# An antibody against the active-site face of thioredoxin

The active-site face of cyanobacterial thioredoxin poses a mixed chemical problem. A tryptophan, prolines and a glycine lie among charged side chains, so a binder has to cover nonpolar surface while compensating the polar groups from which it strips water.

Target sequence: MSTVPYIKDSEFDSILTYEGPVVVDFTAPWCGPCRKISPLMEQLAEDYKDRVQVVKIDIDADKATAKKYTIRSIPAVLIFKGGELVENIVGVAPYEKFTAALEQQLQG

Starting antibody Fv: VH: QVQLVQSGAEVKKPGASVKVSCKASGYTFLDHNLNWMRQAPGQGLEWMGWINPALGKTKYADKFQGRVTFTLDTSISTAYMELSRLRSDDTAVYYCARTDDDSLSFDYWGQGTLVTVSS VL: DVVMTQSPLSLPVTLGQPASISCRSSQSLDDVYSRDSLHWYLQKPGQSPQLLIYKVSNRASGVPDRFSGSGSGTDFTLKISRVEAEDVGVYYCMQNLKGIATFGQGTKLEIK

Modelled complex:
């Protein structure tokens, strides 16, 4: 059962008002390697419940946010804090890369 | 061994619909998109779209938008392509093919299903 | 949207001679989403298409090394170093940039 929701471009600014890090997974239904990221995003959402928001954007359905942040390759995971982009992880990466990036943002 | 087995040949009249099945075996059905192509007699290959079995999402080529529907029965690892309002120029061999997860090539193809539309 | 143009459309070849098939795309396939998204298929007489070359230059399993692919950008080539009788059929290039696939028109290879 998936807990990571898809959001529309219209919801993006609202999600960035969250107090804490926001993880945005840019994906598409035709993207084979994205299947390797999806379970890691579910795990991340569970492990950081109530401290981090994790959402997905389908770049075929909602194109504006990907264009705004110049998403050139998928999968791509962007991490925001305080409304500002603080991390950009492109391609398939191990779970530990995402947790390290979040722990850095949760300090202080 | 990966295998895609399609339903048998169909003869239809103009205005009818046809539903072609593609049964997958030898791999995890949800891990790979399935594509549909057709090939009219003596003509080249034409892509019709894909279905993502894990998400239930579809993409249709513009030419077929509004006439084609892809569906699934995941309990029997089977995909379906339904084409409505058939015309004589829909006469073709219809193929399903699996997308390779890494290369995104179509690495395994069904045997093809001849659909003949005639009055 | 991406148009794939093959040449020649008909390719009669003497057994044992080389063959070369060109595929040109209407836009660069070096796009960020689908790097190296050009593939080649062979459809032998009376058969379904089969994957021959994926991602420009990688031979599919069981494909003899007399087949090679090359190219970048908008220009791609499939070469057969020495044509054999079993190579007869129609060759298709395909791109699938951003999850939308298009095929070239096909090149029919025949033995003279």
């Amino acid at each position: 059962m998936s807990t990571v929701p898809y959001i529309k471009d219209s919801e993006f600014d609202s999600i960035l008002t969250y107090e804490g890090p926001v993880v945005v997974d840019f994906t598409a239904p035709w993207c084979g390697p994205c299947r390797k990221i999806s379970p890691l995003m579910e795990q991340l959402a569970e492990d950081y419940k109530d401290r981090v928001q994790v959402v997905k954007i389908d770049i075929d359905a909602d194109k504006a946010t990907a264009k705004k942040y110049t998403i050139r390759s998928i999968p791509a995971v962007l991490i925001f804090k305080g409304g500002e982009l603080v991390e950009n992880i492109v391609g398939v990466a191990p779970y530990e890369k995402f947790t390290a990036a979040l722990e850095q943002q949760l300090q202080g | 061994q990966v295998q895609l087995v399609q339903s048998g040949a169909e003869v239809k009249k103009p205005g009818a619909s046809v539903k072609v099945s593609c049964k997958a075996s030898g791999y995890t059905f949800l891990d790979h998109n399935l594509n549909w192509m057709r090939q009219a007699p003596g003509q080249g290959l034409e892509w019709m779209g894909w279905i993502n079995p894990a998400l239930g999402k579809t993409k249709y080529a513009d030419k077929f938008q509004g006439r084609v529907t892809f569906t699934l029965d995941t309990s029997i690892s089977t995909a379906y392509m339904e084409l409505s309002r058939l015309r004589s120029d829909d006469t073709a061999v219809y193929y399903c093919a699996r997308t390779d997860d890494d290369s995104l090539s179509f690495d395994y193809w069904g045997q093809g299903t001849l659909v003949t539309v005639s009055s | 949207d991406v148009v794939m143009t093959q040449s020649p459309l008909s390719l009669p070849v003497t057994l044992g001679q080389p063959a070369s098939i060109s595929c040109r795309s209407s836009q660069s396939l070096d796009d960020v989403y689908s790097r190296d998204s050009l593939h080649w298929y062979l459809q032998k007489p009376g058969q379904s298409p089969q994957l021959l070359i994926y991602k420009v230059s990688n031979r599919a399993s069981g494909v003899p090394d007399r087949f090679s692919g090359s190219g970048s950008g908008t220009d791609f080539t499939l070469k057969i170093s020495r044509v054999e009788a079993e190579d007869v059929g129609v060759y298709y290039c395909m791109q699938n940039l951003k999850g939308i696939a298009t095929f070239g028109q096909g090149t029919k290879l025949e033995i003279k």

All complexes described here were modeled, and the binding outcomes are predictions drawn from them, not measurements. Antibody residues are marked HC (heavy chain) or LC (light chain), and unmarked residues belong to thioredoxin. Numbering is sequential along each chain. Every step began from the template, meaning the best design up to that point.

## Heavy-chain loops around Gly32 and Arg35

The first step changed HC Asp101 to Gln, at a CDR-H3 position that rested against Gly32 in the target's helix. The calculation was indifferent, and the template stood. Glutamine lay against the same glycine, suggesting that this contact did not need a charge.

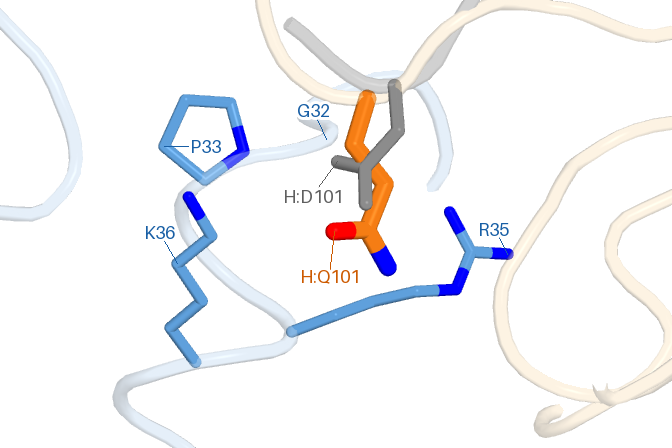
HC Asp101 to Gln, with the old side chain gray, the new one orange, and target Gly32, Pro33, Arg35 and Lys36 blue. The close-ups each come from a single predicted structure, whose polar contacts are dashed; only those that persist from model to model count as bonds in the text.

HC Leu30 to Tyr altered a CDR-H1 residue that only grazed Arg35. The ranking hardly moved, so leucine stayed. Tyrosine was equally peripheral, and a new hydrogen bond from the backbone of LC Lys98 to Trp30 brought no evident benefit.

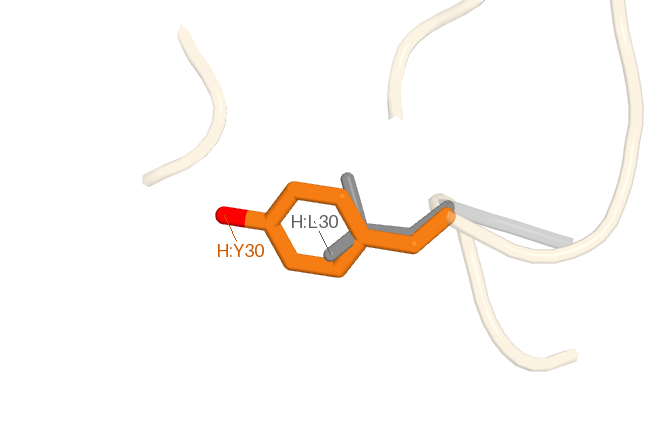
HC Leu30 to Tyr, with no target residue near enough to be drawn.

In the same loop, HC Asn33 to Thr replaced an amide hydrogen-bonded to Arg35 and the Pro29 backbone. This was strongly disfavored by the calculation, and the antibody could not be placed reliably. Threonine's shorter, branched side chain probably could not bridge those partners.

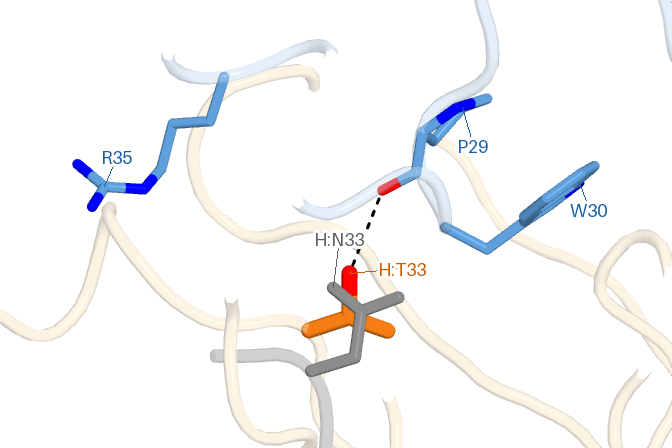
HC Asn33 to Thr, beside target Pro29, Trp30 and Arg35.

## The light chain at the Arg72 loop

LC Val32, in CDR-L1, lay against Arg72 and was mutated to Asp. The calculation favored the variant, which became the template. Aspartate made only marginal contact with Arg72 and no salt bridge, so any benefit may have come from longer-range attraction or easier solvation.

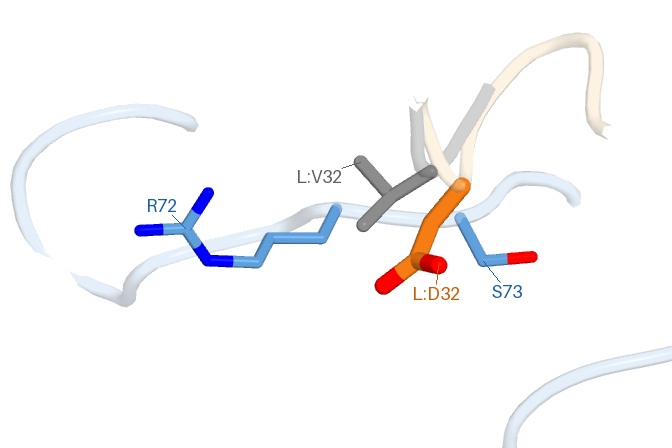
LC Val32 to Asp, near target Arg72 and Ser73.

The next step combined LC Asp32 to Lys with LC Ser34 to Trp, where the old residues had brushed Arg72 and Trp30, respectively. The pair was disfavored. Lysine scarcely reached Ser73, while tryptophan settled against Pro33, Ser73, Ile74 and Pro75, and LC Tyr33 lost its packing with Trp30 and Ile59. A positive charge near Arg72 or displacement by the bulky indole could have been responsible, but the effects were not separated.

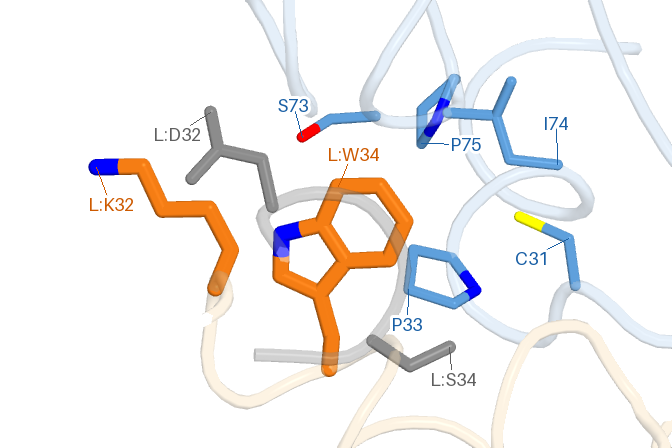
LC Ser34 to Trp and LC Asp32 to Lys, with the old binder laid onto the new pose near target Pro33, Ser73, Ile74 and Pro75.

## The rim around Pro29

HC Asn52 to Tyr changed a CDR-H2 residue that hydrogen-bonded to the Pro29 backbone and Arg35. The calculation disfavored it. Tyrosine packed against these residues and still bonded to Arg35, but the backbone bond disappeared, as did the contact of HC Leu55 with Pro29. The ring was probably too large for this corner.

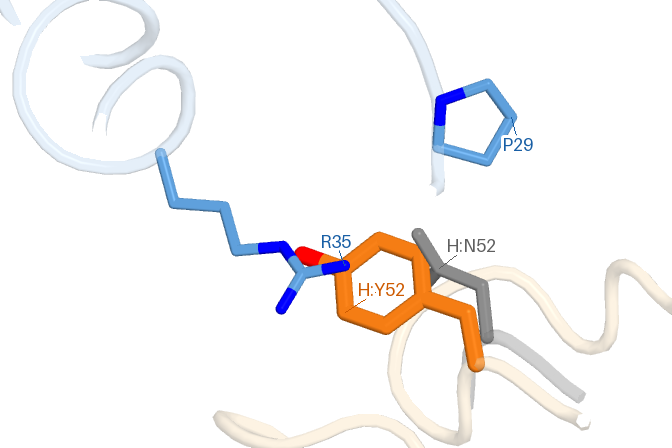
HC Asn52 to Tyr, with target Pro29 and Arg35.

HC Lys57, which lay along Pro29 and formed a salt bridge with Asp58, was changed to Asn. The mutation was heavily disfavored, and no dependable complex emerged. Asparagine presumably lacked both the reach to cover the proline and the charge to pair with the aspartate.

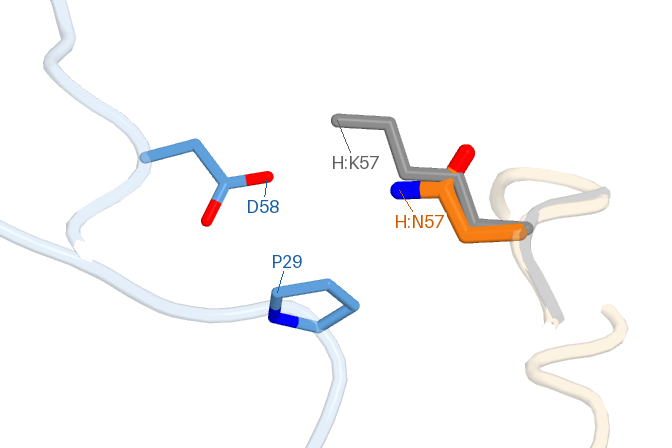
HC Lys57 to Asn, with the variant laid onto the earlier design's pose beside target Pro29 and Asp58.

HC Asn33 to Gln lengthened the side chain linking the Pro29 backbone to Arg35. The calculation strongly disfavored this variant and left its placement uncertain. Since the amide was preserved, its exact position seemed to matter.

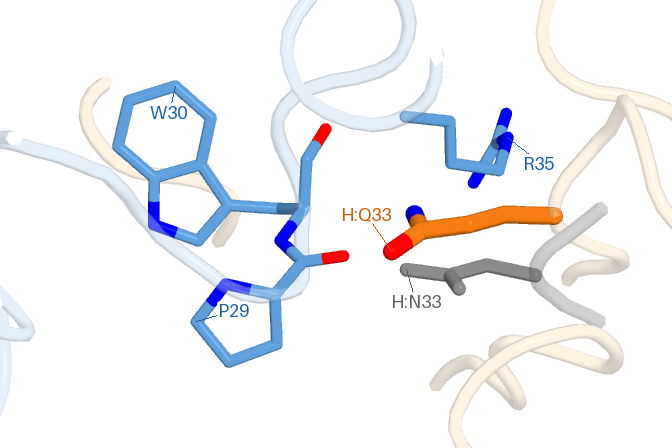
HC Asn33 to Gln, near target Pro29, Trp30 and Arg35.

## The helix from Gly32 to Lys36 and the loop before it

HC Asp101 to Gln was tried again on the current template, where the aspartate both touched Gly32 and formed a salt bridge with Arg35. It was neither favored nor disfavored, and was not kept. Glutamine rested against Gly32 and Arg35, perhaps making up in packing for the lost ion pair.

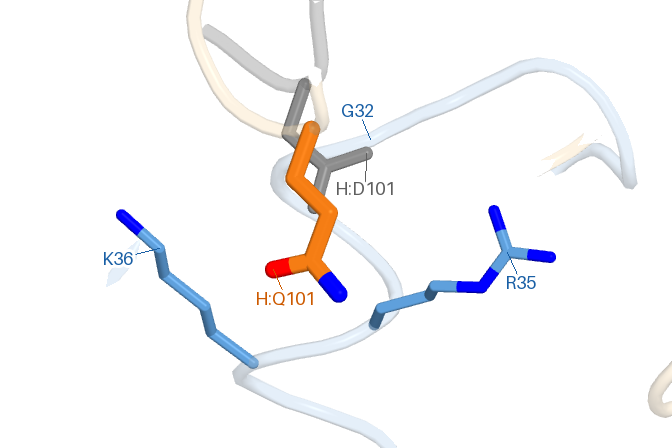
HC Asp101 to Gln, with target Gly32, Arg35 and Lys36.

HC Asp101 to Asn started from the same contacts with Gly32 and Arg35. This mutation was favored by the calculation and carried forward. Asparagine kept the glycine contact and gave up the salt bridge. A neutral group of aspartate's size may have been cheaper to desolvate, though the contacts did not explain its advantage over glutamine.

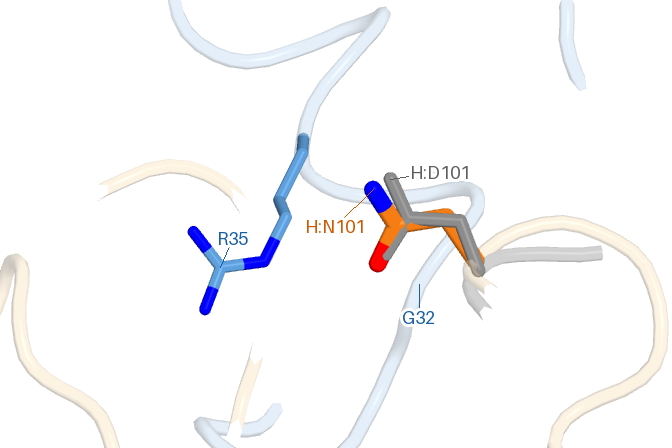
HC Asp101 to Asn, beside target Gly32 and Arg35.

HC Asn33 to Met put a flexible thioether in place of the amide bonded to Pro29 and Arg35. It was disfavored by a wide margin. Methionine leaned on Trp30 without making those hydrogen bonds, and HC Asn52 lost its bond to Arg35. A new salt bridge from HC Asp31 to Arg35 apparently could not compensate for the disrupted network.

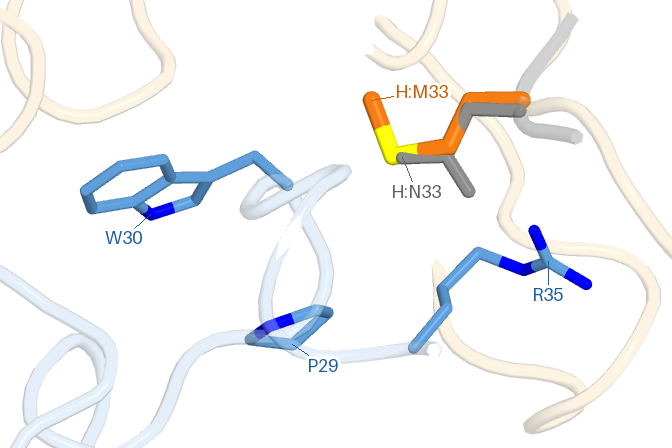
HC Asn33 to Met, with target Pro29, Trp30 and Arg35.

HC Asn33 to Ile exchanged that same partner of Pro29 and Arg35 for a branched hydrocarbon. The calculation sharply disfavored it and gave no trustworthy arrangement of the complex. Isoleucine's side chain cannot hydrogen-bond, which likely left the target's polar groups unsatisfied.

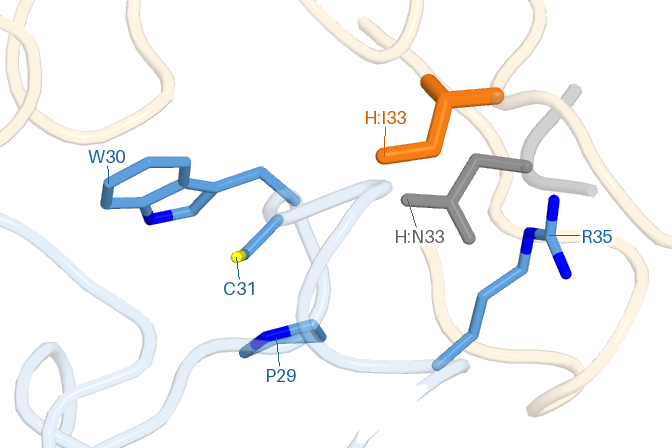
HC Asn33 to Ile, near target Pro29, Trp30, Cys31 and Arg35.

HC Asp31 to Gly and HC Ala54 to Glu came together. The aspartate had bonded to Arg35 through its backbone, while the alanine had only skimmed that arginine. Favored by the calculation, the pair entered the template. Glycine preserved the backbone bond, and glutamate added a salt bridge to Arg35. That ion pair was a plausible contributor, but neither mutation was tested alone.

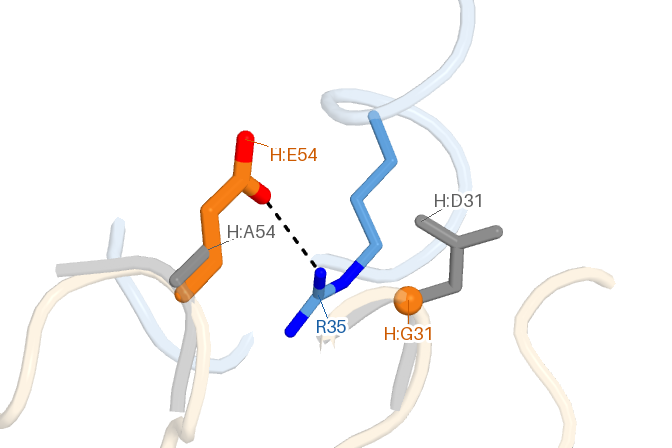
HC Asp31 to Gly and HC Ala54 to Glu, with target Arg35.

On this template, HC Asn33 still bonded to the Pro29 backbone and Arg35, and it was mutated to Tyr. The change was strongly disfavored. No reliable binding geometry was found, probably because the ring could not fit where a small amide had made those bonds.

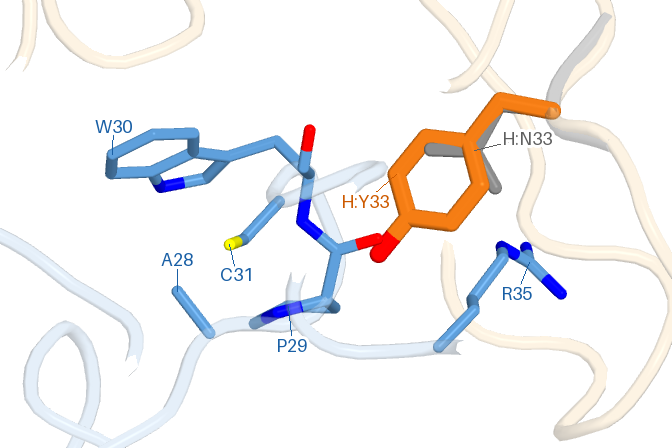
HC Asn33 to Tyr, with the variant laid onto the earlier design's pose near target Pro29, Trp30 and Arg35.

HC Asn101 to Ser shortened the side chain lying against Gly32. The calculation disfavored the substitution. Serine still touched the glycine, while LC Tyr33 lost a hydrogen bond to the Ile71 backbone. The antibody may have shifted, but the local contacts offered no explanation.

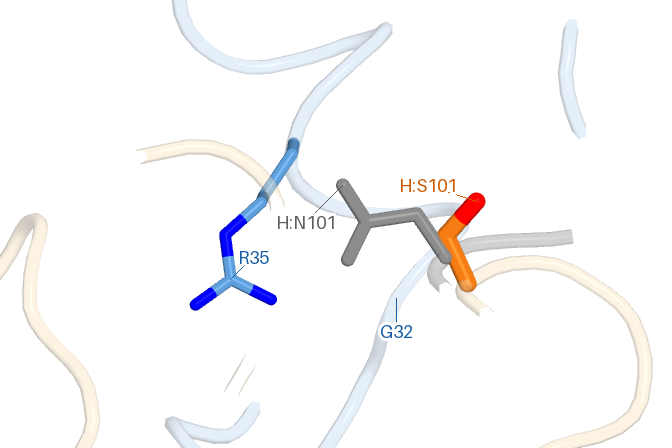
HC Asn101 to Ser, beside target Gly32 and Arg35.

HC Leu104 to Glu changed a CDR-H3 residue in loose contact with Trp30, Gly32 and Pro33. This variant was favored and became the template. Glutamate fitted against Gly32 and Pro33 and accepted a hydrogen bond from the Gly32 backbone. Backbone NH groups at the start of a helix often lack partners, which probably made this a good place for a carboxylate.

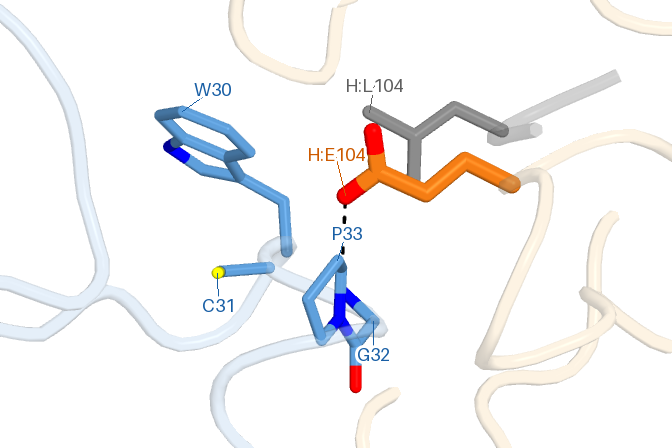
HC Leu104 to Glu, with target Trp30, Cys31, Gly32 and Pro33.

## The flanks at Ser73 and Pro29

LC Tyr33, by then resting against Ser73, was changed to Leu. The calculation showed no clear preference, so tyrosine remained. Leucine contacted Ser73, Val90 and Gly91, and Ser73 gained hydrogen bonds from LC Asp31 and the backbone of LC Asp32. This edge seemed to accept alternative arrangements about equally well.

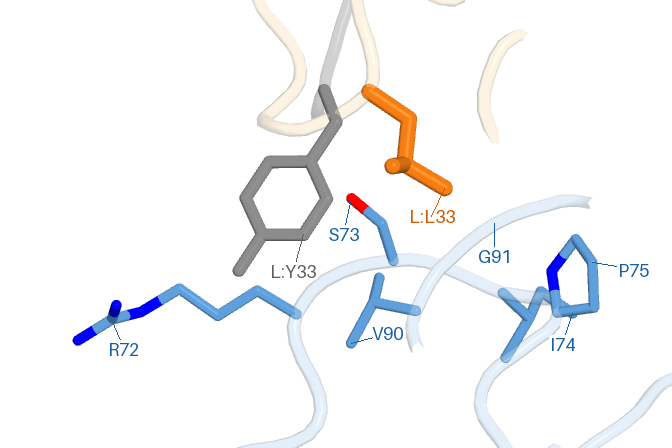
LC Tyr33 to Leu, near target Arg72 through Pro75, Val90 and Gly91.

HC Asn52 to Arg was paired with LC Asp32 to Asn. The old heavy-chain residue had bonded to the Pro29 backbone and Arg35, and the light-chain one had grazed Arg72 and Ser73. The combination was disfavored by the calculation. HC Arg52 kept the backbone bond and lay against Pro29 and Arg35, bringing like charges together, while LC Asn32 rested on Arg72. HC Leu55 also lost its packing with Pro29, and HC Asn101 its packing with Arg35. Repulsion and crowding were plausible causes, although the light-chain mutation could have contributed.

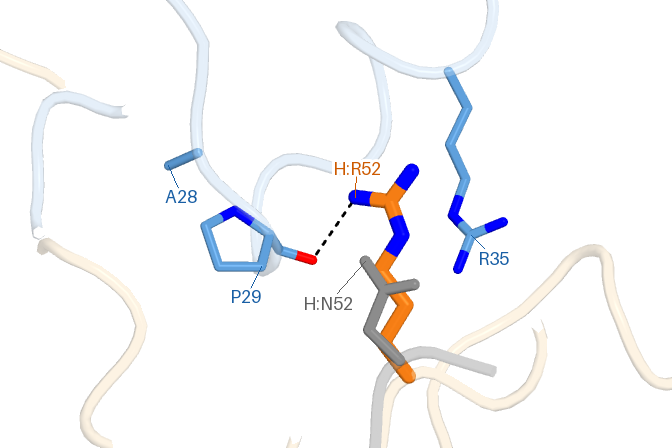
HC Asn52 to Arg, with target Ala28, Pro29 and Arg35.

## The interface as a whole

The best design in the series carried LC Val32 to Asp, HC Asp101 to Asn, HC Asp31 to Gly, HC Ala54 to Glu and HC Leu104 to Glu. The calculation favored it greatly over the start, and its interface was predicted with confidence.

Its sequence: VH: QVQLVQSGAEVKKPGASVKVSCKASGYTFLGHNLNWMRQAPGQGLEWMGWINPELGKTKYADKFQGRVTFTLDTSISTAYMELSRLRSDDTAVYYCARTDNDSESFDYWGQGTLVTVSS VL: DVVMTQSPLSLPVTLGQPASISCRSSQSLDDDYSRDSLHWYLQKPGQSPQLLIYKVSNRASGVPDRFSGSGSGTDFTLKISRVEAEDVGVYYCMQNLKGIATFGQGTKLEIK

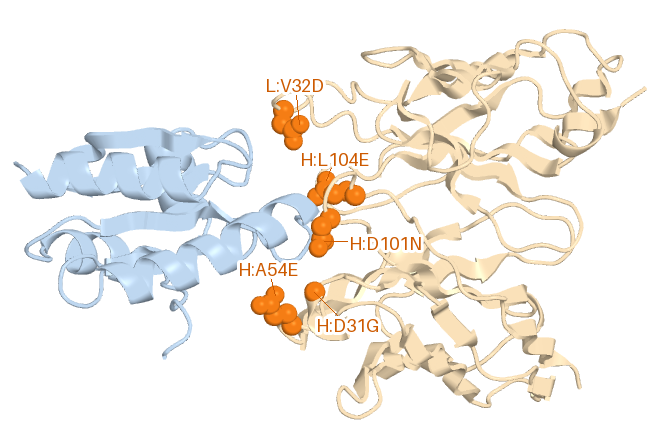
The whole final complex, with thioredoxin pale blue, the antibody pale orange, and side chains that differ from the start as orange spheres.

The predictions favored a closely fitted polar network around Pro29 and Arg35. HC Asn33 tolerated none of the replacements tried, and a small amide was also preferred at HC position 52. HC Lys57 supplied the long, positive side chain that reached Asp58. HC Trp50 and HC Leu55 provided nonpolar cover for Pro29, though neither was varied.

Along the helix, the preferred arrangement had HC Asn101 against Gly32 and the carboxylate of HC Glu104 at that glycine's backbone. HC Glu54, favored together with HC Gly31, paired with Arg35, while the unvaried HC Asp102 paired with Lys36. The light-chain edge preferred aspartate to valine at LC position 32 and accepted tyrosine or leucine at LC position 33.

The predictions argued against reshaping HC Asn33, trading HC Lys57 for a short neutral residue, or crowding HC position 52. They also hinted, from paired mutations only, that positive charge near Arg35 or Arg72 was best avoided.